Scientist: What does the surface that this nanobody covers look like?

Colleague: The target is a DUF3006 domain-containing protein from Bacillota. The binder covers a face of strands and loops: a greasy patch of valines, a tryptophan and a proline, ringed by acidic and basic residues. Both the contacts and the effects on binding are estimates from modelled structures, and no experiment has tested them.

Scientist: These are the starting sequences, numbered sequentially along each chain. I'll call the best design so far "the parent".
Target: MAISERQAMVIDRIVDGVWAVLLSGDGQKQLTVPVEKLPAGSREGMWLQVRLEDGRLVEAELDLEKTEEVKARIQLKRARLLERMQRREGGT
Starting binder: QVQLVESGGGLVQAGGSLRLSCAASGFKSRNRGMAWYRQAPGKEREWVAAIHMIEDFTKYADSVKGRFTISRDNAKNTVYLQMNSLKPEDTAVYYCYVLSFGEYWGQGTQVTVSA

Structure prediction before any mutation:
């Protein structure tokens, strides 16, 4: 009995409304899949939970929680960088 | 190293048929999309037909539906475009396109349809 695991992948880009390029979190895995095989509402930057069987995409679900978590992490990093730059320029 | 080899273009009378081939080599994974685009003189390159090398998926531009058929031979890593009922407006350079992680373009093959 084969055990297939779900994995998190992000929609890196959508090409011509036809193709989606998906990447794993560590960037080591990539897939190109038809956009129509993805859940409704899929957009660039959204995270999916996917499962493959024999290289076919058999499950794909939007992971809205992870999508928002990653967005928040990016925003925090940007804010910390801006604060460091302003402290260096403005010094008190 | 990636290579795309296109063939099958030529001159044909309206109502005729041509079959284009694109042999793709140097890709590690068959999990990729392939497509044909075309560009007529003075016009923007337009998408014509698409196929996935693993998924059961094909898609056609409205202008070619019912006349063109895209197919694949995975043992040869080759995609075909059967073009039937050709019209003068199908005259263009036809480009093979591969989407894996990156985008790859063939050099193009000329299709000329005379009235």
């Amino acid at each position: 009995m084969a055990i297939s695991e779900r994995q998190a992948m992000v929609i890196d880009r959508i090409v011509d409304g036809v193709w989606a390029v998906l990447l794993s979190g560590d960037g080591q895995k990539q897939l190109t899949v038809p956009v129509e095989k993805l859940p409704a509402g899929s957009r660039e930057g959204m995270w999916l939970q996917v499962r493959l069987e024999d290289g076919r995409l058999v499950e794909a679900e939007l992971d809205l929680e992870k999508t928002e978590e990653v967005k928040a992490r990016i925003q925090l990093k940007r804010a910390r960088l801006l604060e460091r730059m302003q402290r260096r320029e403005g010094g008190t | 190293q990636v290579q795309l080899v296109e063939s099958g273009g030529g001159l044909v009378q309206a109502g005729g048929s041509l079959r284009l081939s694109c042999a793709a080599s140097g890709f590690k994974s068959r999990n990729r999309g392939m497509a044909w685009y075309r560009q007529a003189p003075g016009k923007e390159r337009e998408w014509v037909a698409a196929i996935h090398m693993i998924e059961d998926f094909t898609k056609y531009a409205d202008s070619v539906k019912g006349r063109f058929t895209i197919s694949r031979d995975n043992a040869k890593n080759t995609v075909y475009l059967q073009m039937n009922s050709l019209k003068p407006e199908d005259t263009a350079v036809y480009y093979c396109y591969v989407l894996s992680f990156g985008e790859y373009w063939g050099q193009g093959t000329q299709v000329t349809v005379s009235a």
What happens to affinity for the target when Leu99Gln/Ser100Lys is introduced into CDR3?

Colleague: Predicted affinity falls sharply, so the parent stays. Leu99 packs on the target's Val15, Trp19, Val21 and Thr32, and the backbone of Ser100 hydrogen-bonds to Thr32. The model finds no settled placement for the mutant, so its new contacts can't be read. Perhaps losing a greasy side chain while adding a charge is too much at once, but the pair doesn't show which mutation matters.

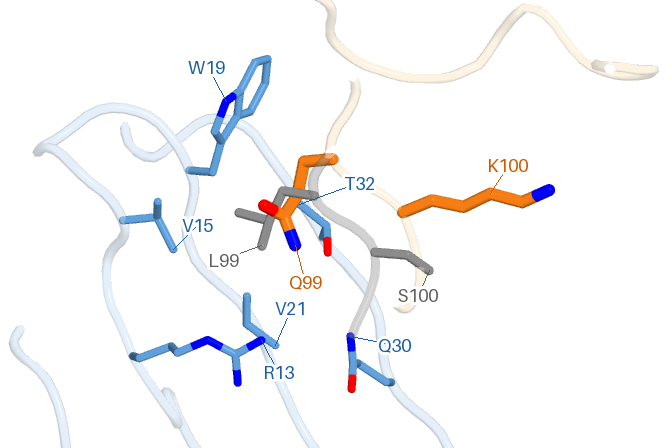
Close-up of Leu99Gln/Ser100Lys, with the old side chains in gray, the new ones in orange and the target's Arg13, Val15, Trp19, Val21, Gln30 and Thr32 in blue. The close-ups each come from a single predicted structure, whose polar contacts are dashed; the description keeps to bonds found in a majority of the models.

Scientist: Statement: Phe101Gly, also in CDR3, would impair recognition of the target. True?

Colleague: Not true; recognition is predicted to improve, and Gly101 joins the parent. Phe101 packs on the target's Gln30 and makes a backbone hydrogen bond to Arg13. Gly101 only grazes Arg13, Gln30 and Thr32. Elsewhere, Glu55 gains packing on the target's Leu57, while Ser100 loses its bond to Thr32. The contacts don't clearly explain the gain; possibly a bulky ring suits these polar neighbours poorly.

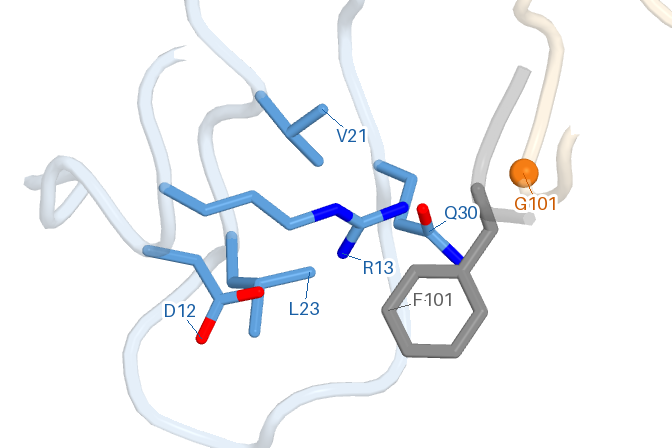
Close-up of Phe101Gly beside the target's Asp12, Arg13, Val21, Leu23 and Gln30.

Scientist: Determine whether the Asn31Thr/Met34Val/Asp56Gln/Phe57Val mutant retains, exceeds or falls short of the parent's binding.

Colleague: It falls far short, by prediction, and none of the four is kept. In CDR1, Asn31 packs on the target's Leu31 and bonds to the backbone of Thr32 and Gly55, while Met34 lightly touches Trp19. In CDR2, the backbone of Asp56 bonds to Lys37, and Phe57 lies on Val18, Trp19, Pro34 and Glu36. The mutant has no reliable pose. Valine may be too small to replace the ring at 57, but four mutations together leave that unproven.

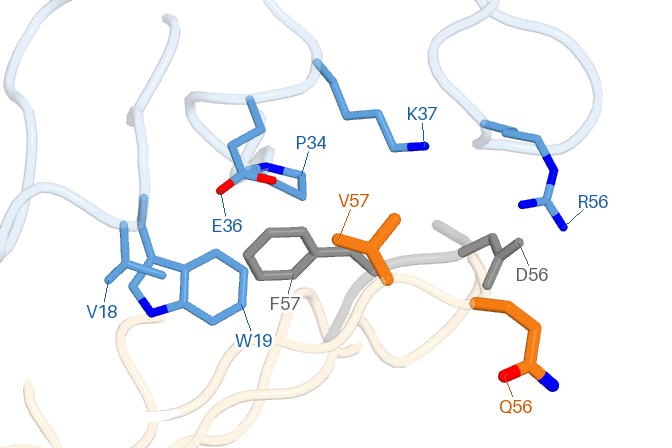
Close-up of Phe57Val and Asp56Gln, laid onto the earlier design's pose, with the target's Val18, Trp19, Pro34, Glu36, Lys37 and Arg56.

Scientist: Is Ser29Asp/Ala35Gly/Tyr97Lys/Leu99Gln tolerated without loss of affinity?

Colleague: Yes, and predicted affinity even improves, so all four enter the parent. In CDR3, Tyr97 only brushes the target's Val15 and Trp19, whereas Lys97 forms a salt bridge with Asp16. Gln99 still packs on Val15, Trp19 and Thr32, giving up Val21. In CDR1, Asp29 lightly meets Gln30 and Leu31, and position 35 touches nothing before or after. Gly101 gains a backbone bond to Thr32, while Asn31 loses its side-chain bond there. Pairing opposite charges at 97 is a likely contributor, though no mutant isolates it.

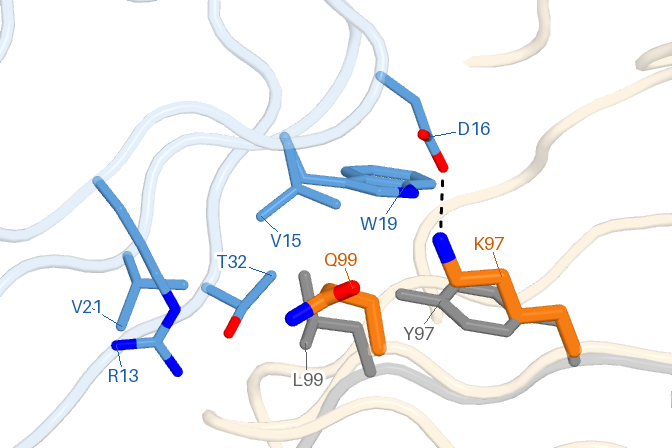
Close-up of Leu99Gln and Tyr97Lys with the target's Arg13, Val15, Asp16, Trp19, Val21 and Thr32.

Scientist: What happens to affinity when Glu55Gly/Phe57Lys goes into CDR2?

Colleague: A large predicted drop; the parent is unchanged. Glu55 packs on the target's Pro34 and Arg56, and its side chain bonds to the backbone of Leu57. Phe57 covers Val18, Trp19, Pro34 and Glu36. With the mutations, no dependable pose emerges. Lysine could in principle pair with Glu36, but it probably makes a poor cover for the greasy residues. The two changes can't be separated here.

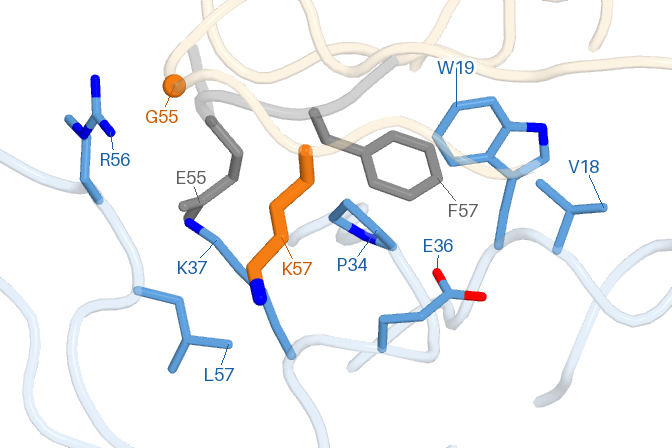
Close-up of Phe57Lys and Glu55Gly with the target's Val18, Trp19, Pro34, Glu36, Lys37, Arg56 and Leu57.

Scientist: Statement: Asn31Gly would impair recognition of the target. True?

Colleague: Not true; recognition is predicted to stay about level, and the parent keeps Asn31. That asparagine packs on the target's Leu31, shares a backbone-to-backbone hydrogen bond with Thr32, and bonds through its side chain to the backbone of Gly55. Gly31 merely skims Thr32. Losing so much at so little predicted cost suggests that the asparagine side chain contributes little.

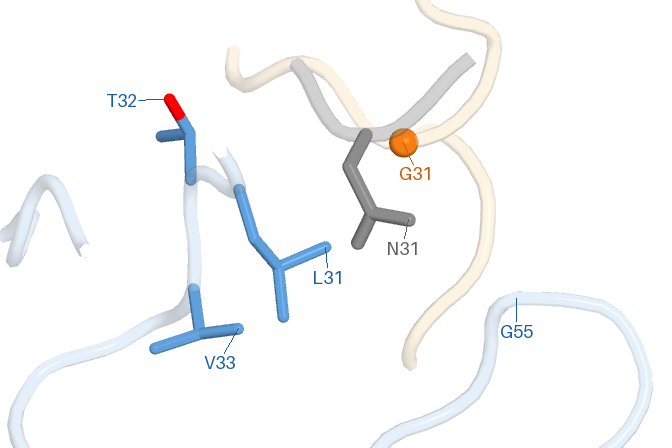
Close-up of Asn31Gly with the target's Leu31, Thr32, Val33 and Gly55.

Scientist: Determine whether Ile54Leu/Glu55Leu, in CDR2, retains, exceeds or falls short of the parent's binding.

Colleague: It is predicted to exceed it, and both leucines are carried forward. Ile54 packs on the target's Gly55 and Arg56; Leu54 keeps only Arg56. Leu55 also packs on Arg56, but gives up Glu55's contact with Pro34 and its bond to Leu57. The binder's Arg30 gains a side-chain bond to the backbone of the target's Asp54. That may help, but the contacts don't fully account for the gain, and the leucines were tried only as a pair.

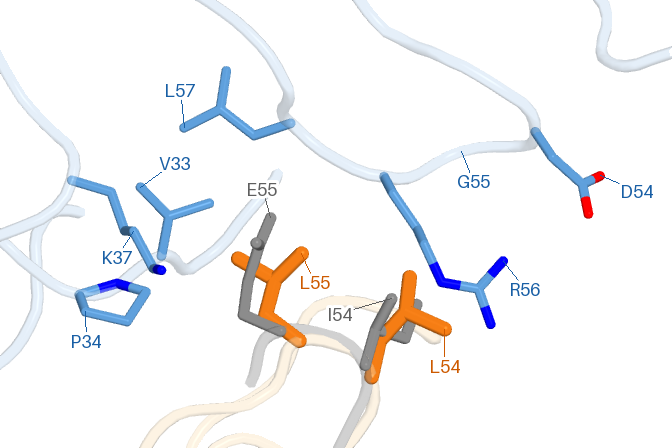
Close-up of Glu55Leu and Ile54Leu with the target's Val33, Pro34, Lys37, Asp54, Gly55, Arg56 and Leu57.

Scientist: Is Leu55Val tolerated without loss of affinity?

Colleague: No, some affinity is lost in the prediction, and Leu55 stays. Leucine packs on the target's Arg56; valine packs on Pro34 instead. Asp56 gains a backbone bond to Lys37, which evidently doesn't compensate. As this is a single mutation, the loss belongs to position 55, and the likely reason is that the shorter side chain gives up Arg56.

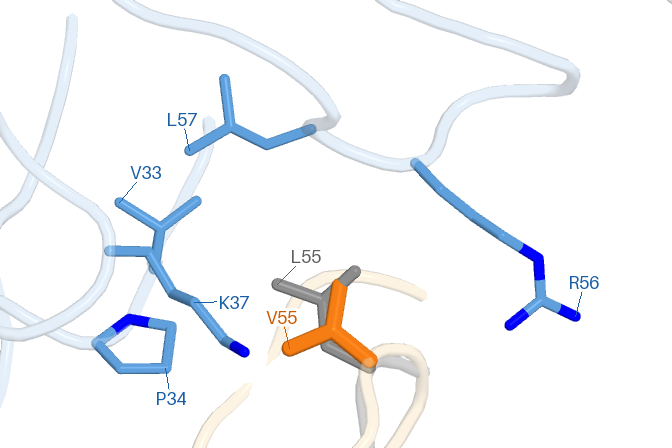
Close-up of Leu55Val with the target's Val33, Pro34, Lys37, Arg56 and Leu57.

Scientist: What happens to affinity when Asn31Arg/Gly33Tyr/Leu54Glu/Phe57Tyr is introduced?

Colleague: It is expected to fall steeply, so the parent stands. Asn31 and Phe57 hold the contacts already described, Leu54 packs on the target's Arg56, and Gly33 in CDR1 just touches Trp19 and Thr32. The mutant's pose can't be trusted. One possibility is that tyrosine is too bulky where glycine sits so near the target, but any of the four could be responsible.

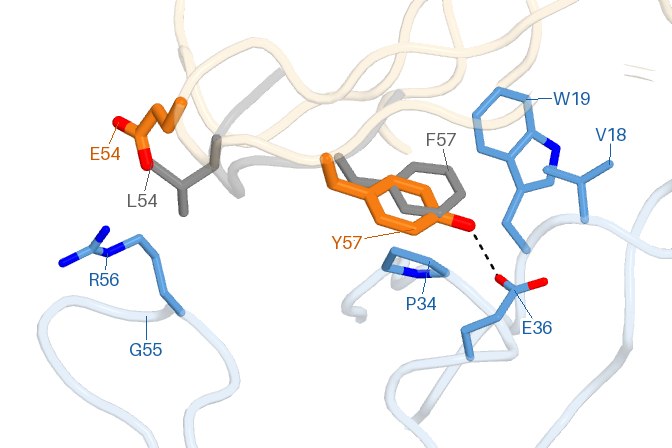
Close-up of Phe57Tyr and Leu54Glu with the target's Val18, Trp19, Pro34, Glu36, Gly55 and Arg56.

Scientist: Statement: Asn31Tyr would impair recognition of the target. True?

Colleague: True, recognition is predicted to be impaired, and Asn31 remains. Yet Tyr31 touches more: it packs on the target's Leu31, Thr32 and Val33, keeps the backbone bond with Thr32, and reaches the backbone of both Gly55 and Leu57. Meanwhile Leu55 shifts its packing from Arg56 to Val33, Arg30 loses its bond to Asp54, and Asp56 gains one to Lys37. Perhaps the larger side chain disturbs its neighbours more than its own contacts repay.

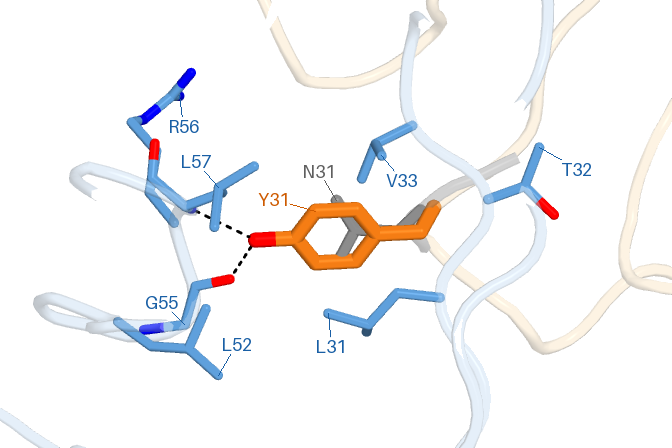
Close-up of Asn31Tyr with the target's Leu31, Thr32, Val33, Leu52, Gly55, Arg56 and Leu57.

Scientist: Determine whether the Asp56Arg/Phe57Tyr mutant retains, exceeds or falls short of the parent's binding.

Colleague: It roughly retains it, by prediction, and the parent is kept. Position 56 only grazes the target's Lys37 with either residue. Tyr57 still packs on Trp19, Pro34 and Glu36, though no longer on Val18. Keeping an aromatic ring at 57 probably preserves most of what matters there.

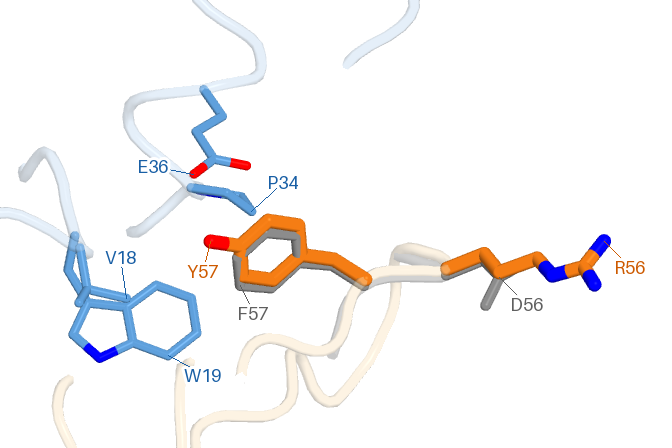
Close-up of Phe57Tyr and Asp56Arg with the target's Val18, Trp19, Pro34 and Glu36.

Scientist: Is Asp56Arg/Gly102Leu, spanning CDR2 and CDR3, tolerated without loss of affinity?

Colleague: Yes, tolerated with predicted affinity about unchanged; neither mutation is adopted. Arg56 makes a backbone bond to the target's Lys37, where Asp56 has only a light touch. Leu102 grazes Arg13, just as Gly102 does. Both side chains seem to sit at the margin of the interface, where a swap changes little.

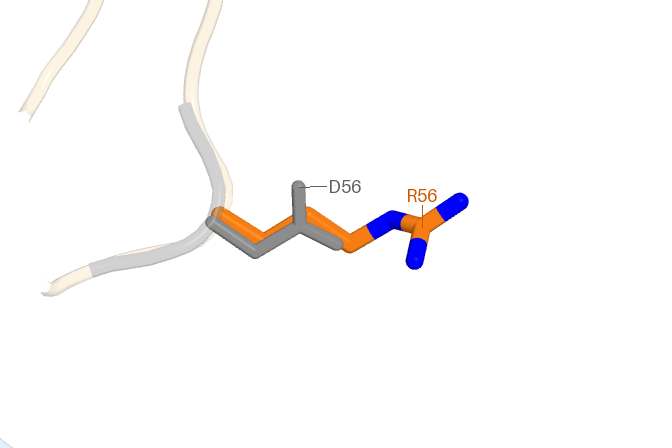
Close-up of Asp56Arg, with no target residue near enough to be drawn.

Scientist: What happens to affinity when Phe57Tyr is introduced alone?

Colleague: Predicted affinity holds about steady, and the parent keeps Phe57. The ring still packs on the target's Trp19, Pro34 and Glu36, and only Val18 is dropped. With nothing else altered, this suggests that the added hydroxyl neither helps nor harms noticeably.

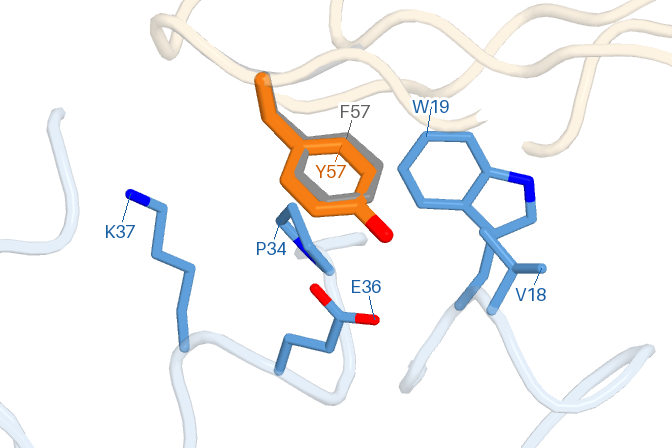
Close-up of Phe57Tyr with the target's Val18, Trp19, Pro34, Glu36 and Lys37.

Scientist: Statement: Ile51Trp/Phe57Asn, both in CDR2, would impair recognition of the target. True?

Colleague: True, recognition is predicted to be badly impaired, and the parent is retained. Ile51 makes slight contact with the target's Trp19, and Phe57 has its usual broad packing. No credible pose comes out for the mutant. Asparagine is small and polar, so it probably can't stand in for the ring, but the bulky tryptophan at 51 may share the blame.

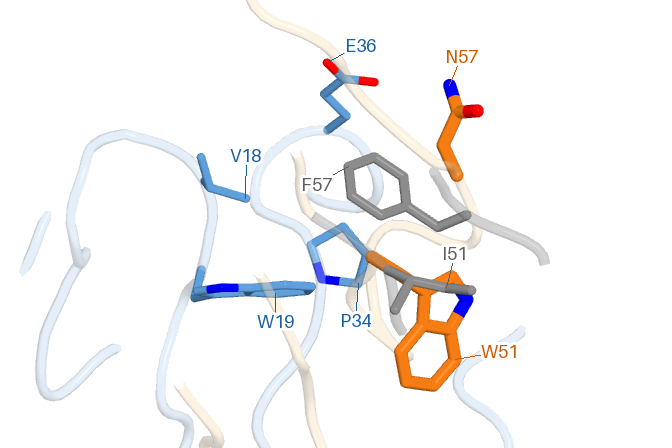
Close-up of Phe57Asn and Ile51Trp, laid onto the earlier design's pose, with the target's Val18, Trp19, Pro34 and Glu36.

Scientist: Determine whether Gly102Leu alone retains, exceeds or falls short of the parent's binding.

Colleague: It about retains it in the prediction, so Gly102 stays. Glycine and leucine alike make only faint contact with the target's Arg13. Around them, Leu55 gains packing on Val33 and Ser100 a hydrogen bond to Gln30, while Arg30 loses its bond to Asp54. A greasy side chain probably gains little beside a charged residue it hardly meets.

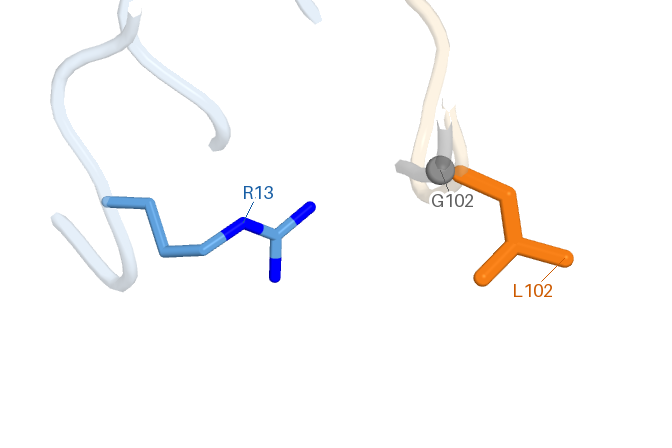
Close-up of Gly102Leu with the target's Arg13.

Scientist: Is Ser100Asn tolerated without loss of affinity?

Colleague: Yes, with predicted affinity roughly level, and the parent keeps Ser100. Serine lightly touches the target's Gln30 and Thr32; Asn100 makes a backbone bond to Thr32. Leu55 also picks up Val33, but Arg30 loses Asp54 and Gln99 stops packing on Thr32. Those gains and losses may simply cancel.

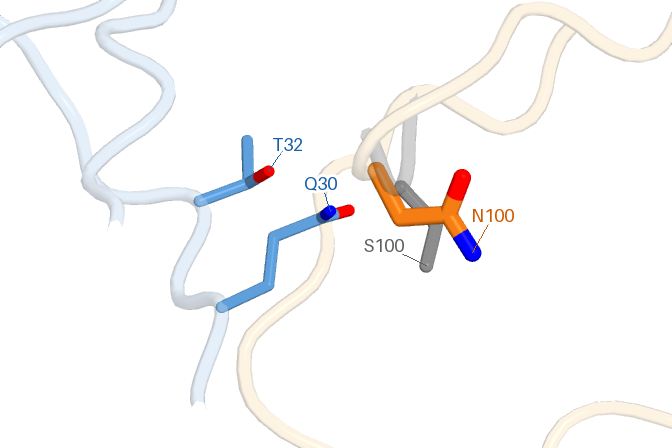
Close-up of Ser100Asn with the target's Gln30 and Thr32.

Scientist: What happens to affinity when Gly33Ile/Asp56Phe is introduced?

Colleague: It is predicted to drop heavily, and the parent is unchanged. Gly33 lightly touches the target's Trp19 and Thr32, and Asp56 barely reaches Lys37. The mutant settles into no convincing pose. Isoleucine may crowd the spot where glycine fits, though phenylalanine at 56 can't be cleared.

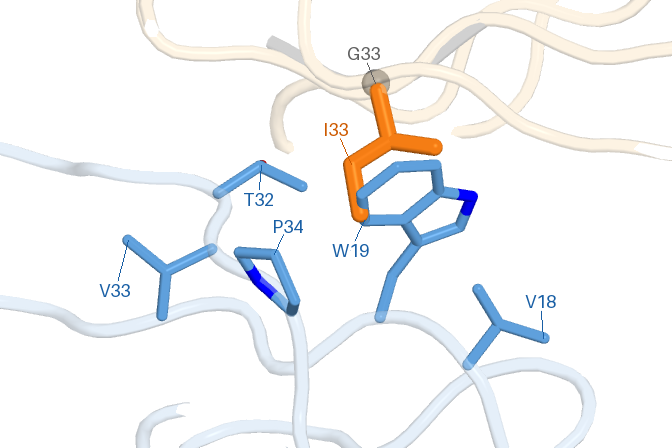
Close-up of Gly33Ile, laid onto the earlier design's pose, with the target's Val18, Trp19, Thr32, Val33 and Pro34.

Scientist: Which design finishes as the best?

Colleague: The parent that gained Leu54 and Leu55. It also carries Asp29, Gly35, Lys97, Gln99 and Gly101, and is predicted to bind far better than the starting design, with moderate confidence in its modelled interface.
Final binder: QVQLVESGGGLVQAGGSLRLSCAASGFKDRNRGMGWYRQAPGKEREWVAAIHMLLDFTKYADSVKGRFTISRDNAKNTVYLQMNSLKPEDTAVYYCKVQSGGEYWGQGTQVTVSA

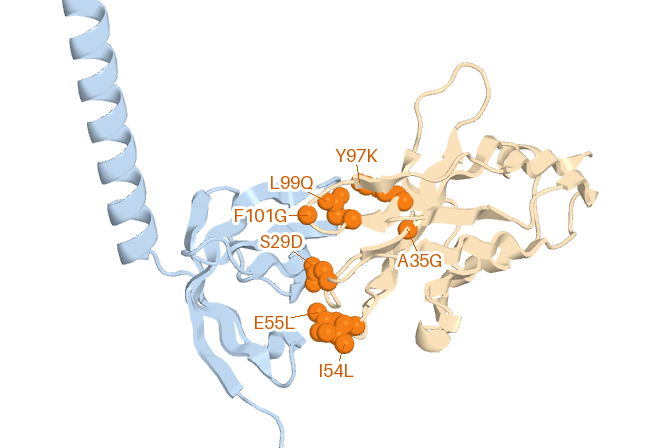
The whole final complex, with the target in pale blue, the binder in pale orange and the side chains that differ from the start as orange spheres.

Scientist: So what does this target want from a binder?

Colleague: The predictions favor an aromatic ring at 57, over the target's Val18, Trp19 and Pro34. Phenylalanine and tyrosine do equally well, while valine, lysine and asparagine appear only in combinations that fail badly. Trp47, Ala50 and His52 add to this greasy contact and were never varied.

Around that core, charge pairing looks useful: Lys97 with Asp16, though it arrived in a group, and the original Lys59 with Glu36. Position 55 favors leucine over valine, beside Arg56. Position 101 favors glycine over phenylalanine. Gln99 is acceptable in the best design, despite its part in one failed pair.

Avoid tyrosine at 31, where asparagine or glycine serves. Be wary of bulk at 33, since both larger residues tried there came in failed combinations. Expect little from Asp56Arg, Ser100Asn or Gly102Leu. And don't simply count contacts: Asn31Tyr adds several and is still predicted to bind worse.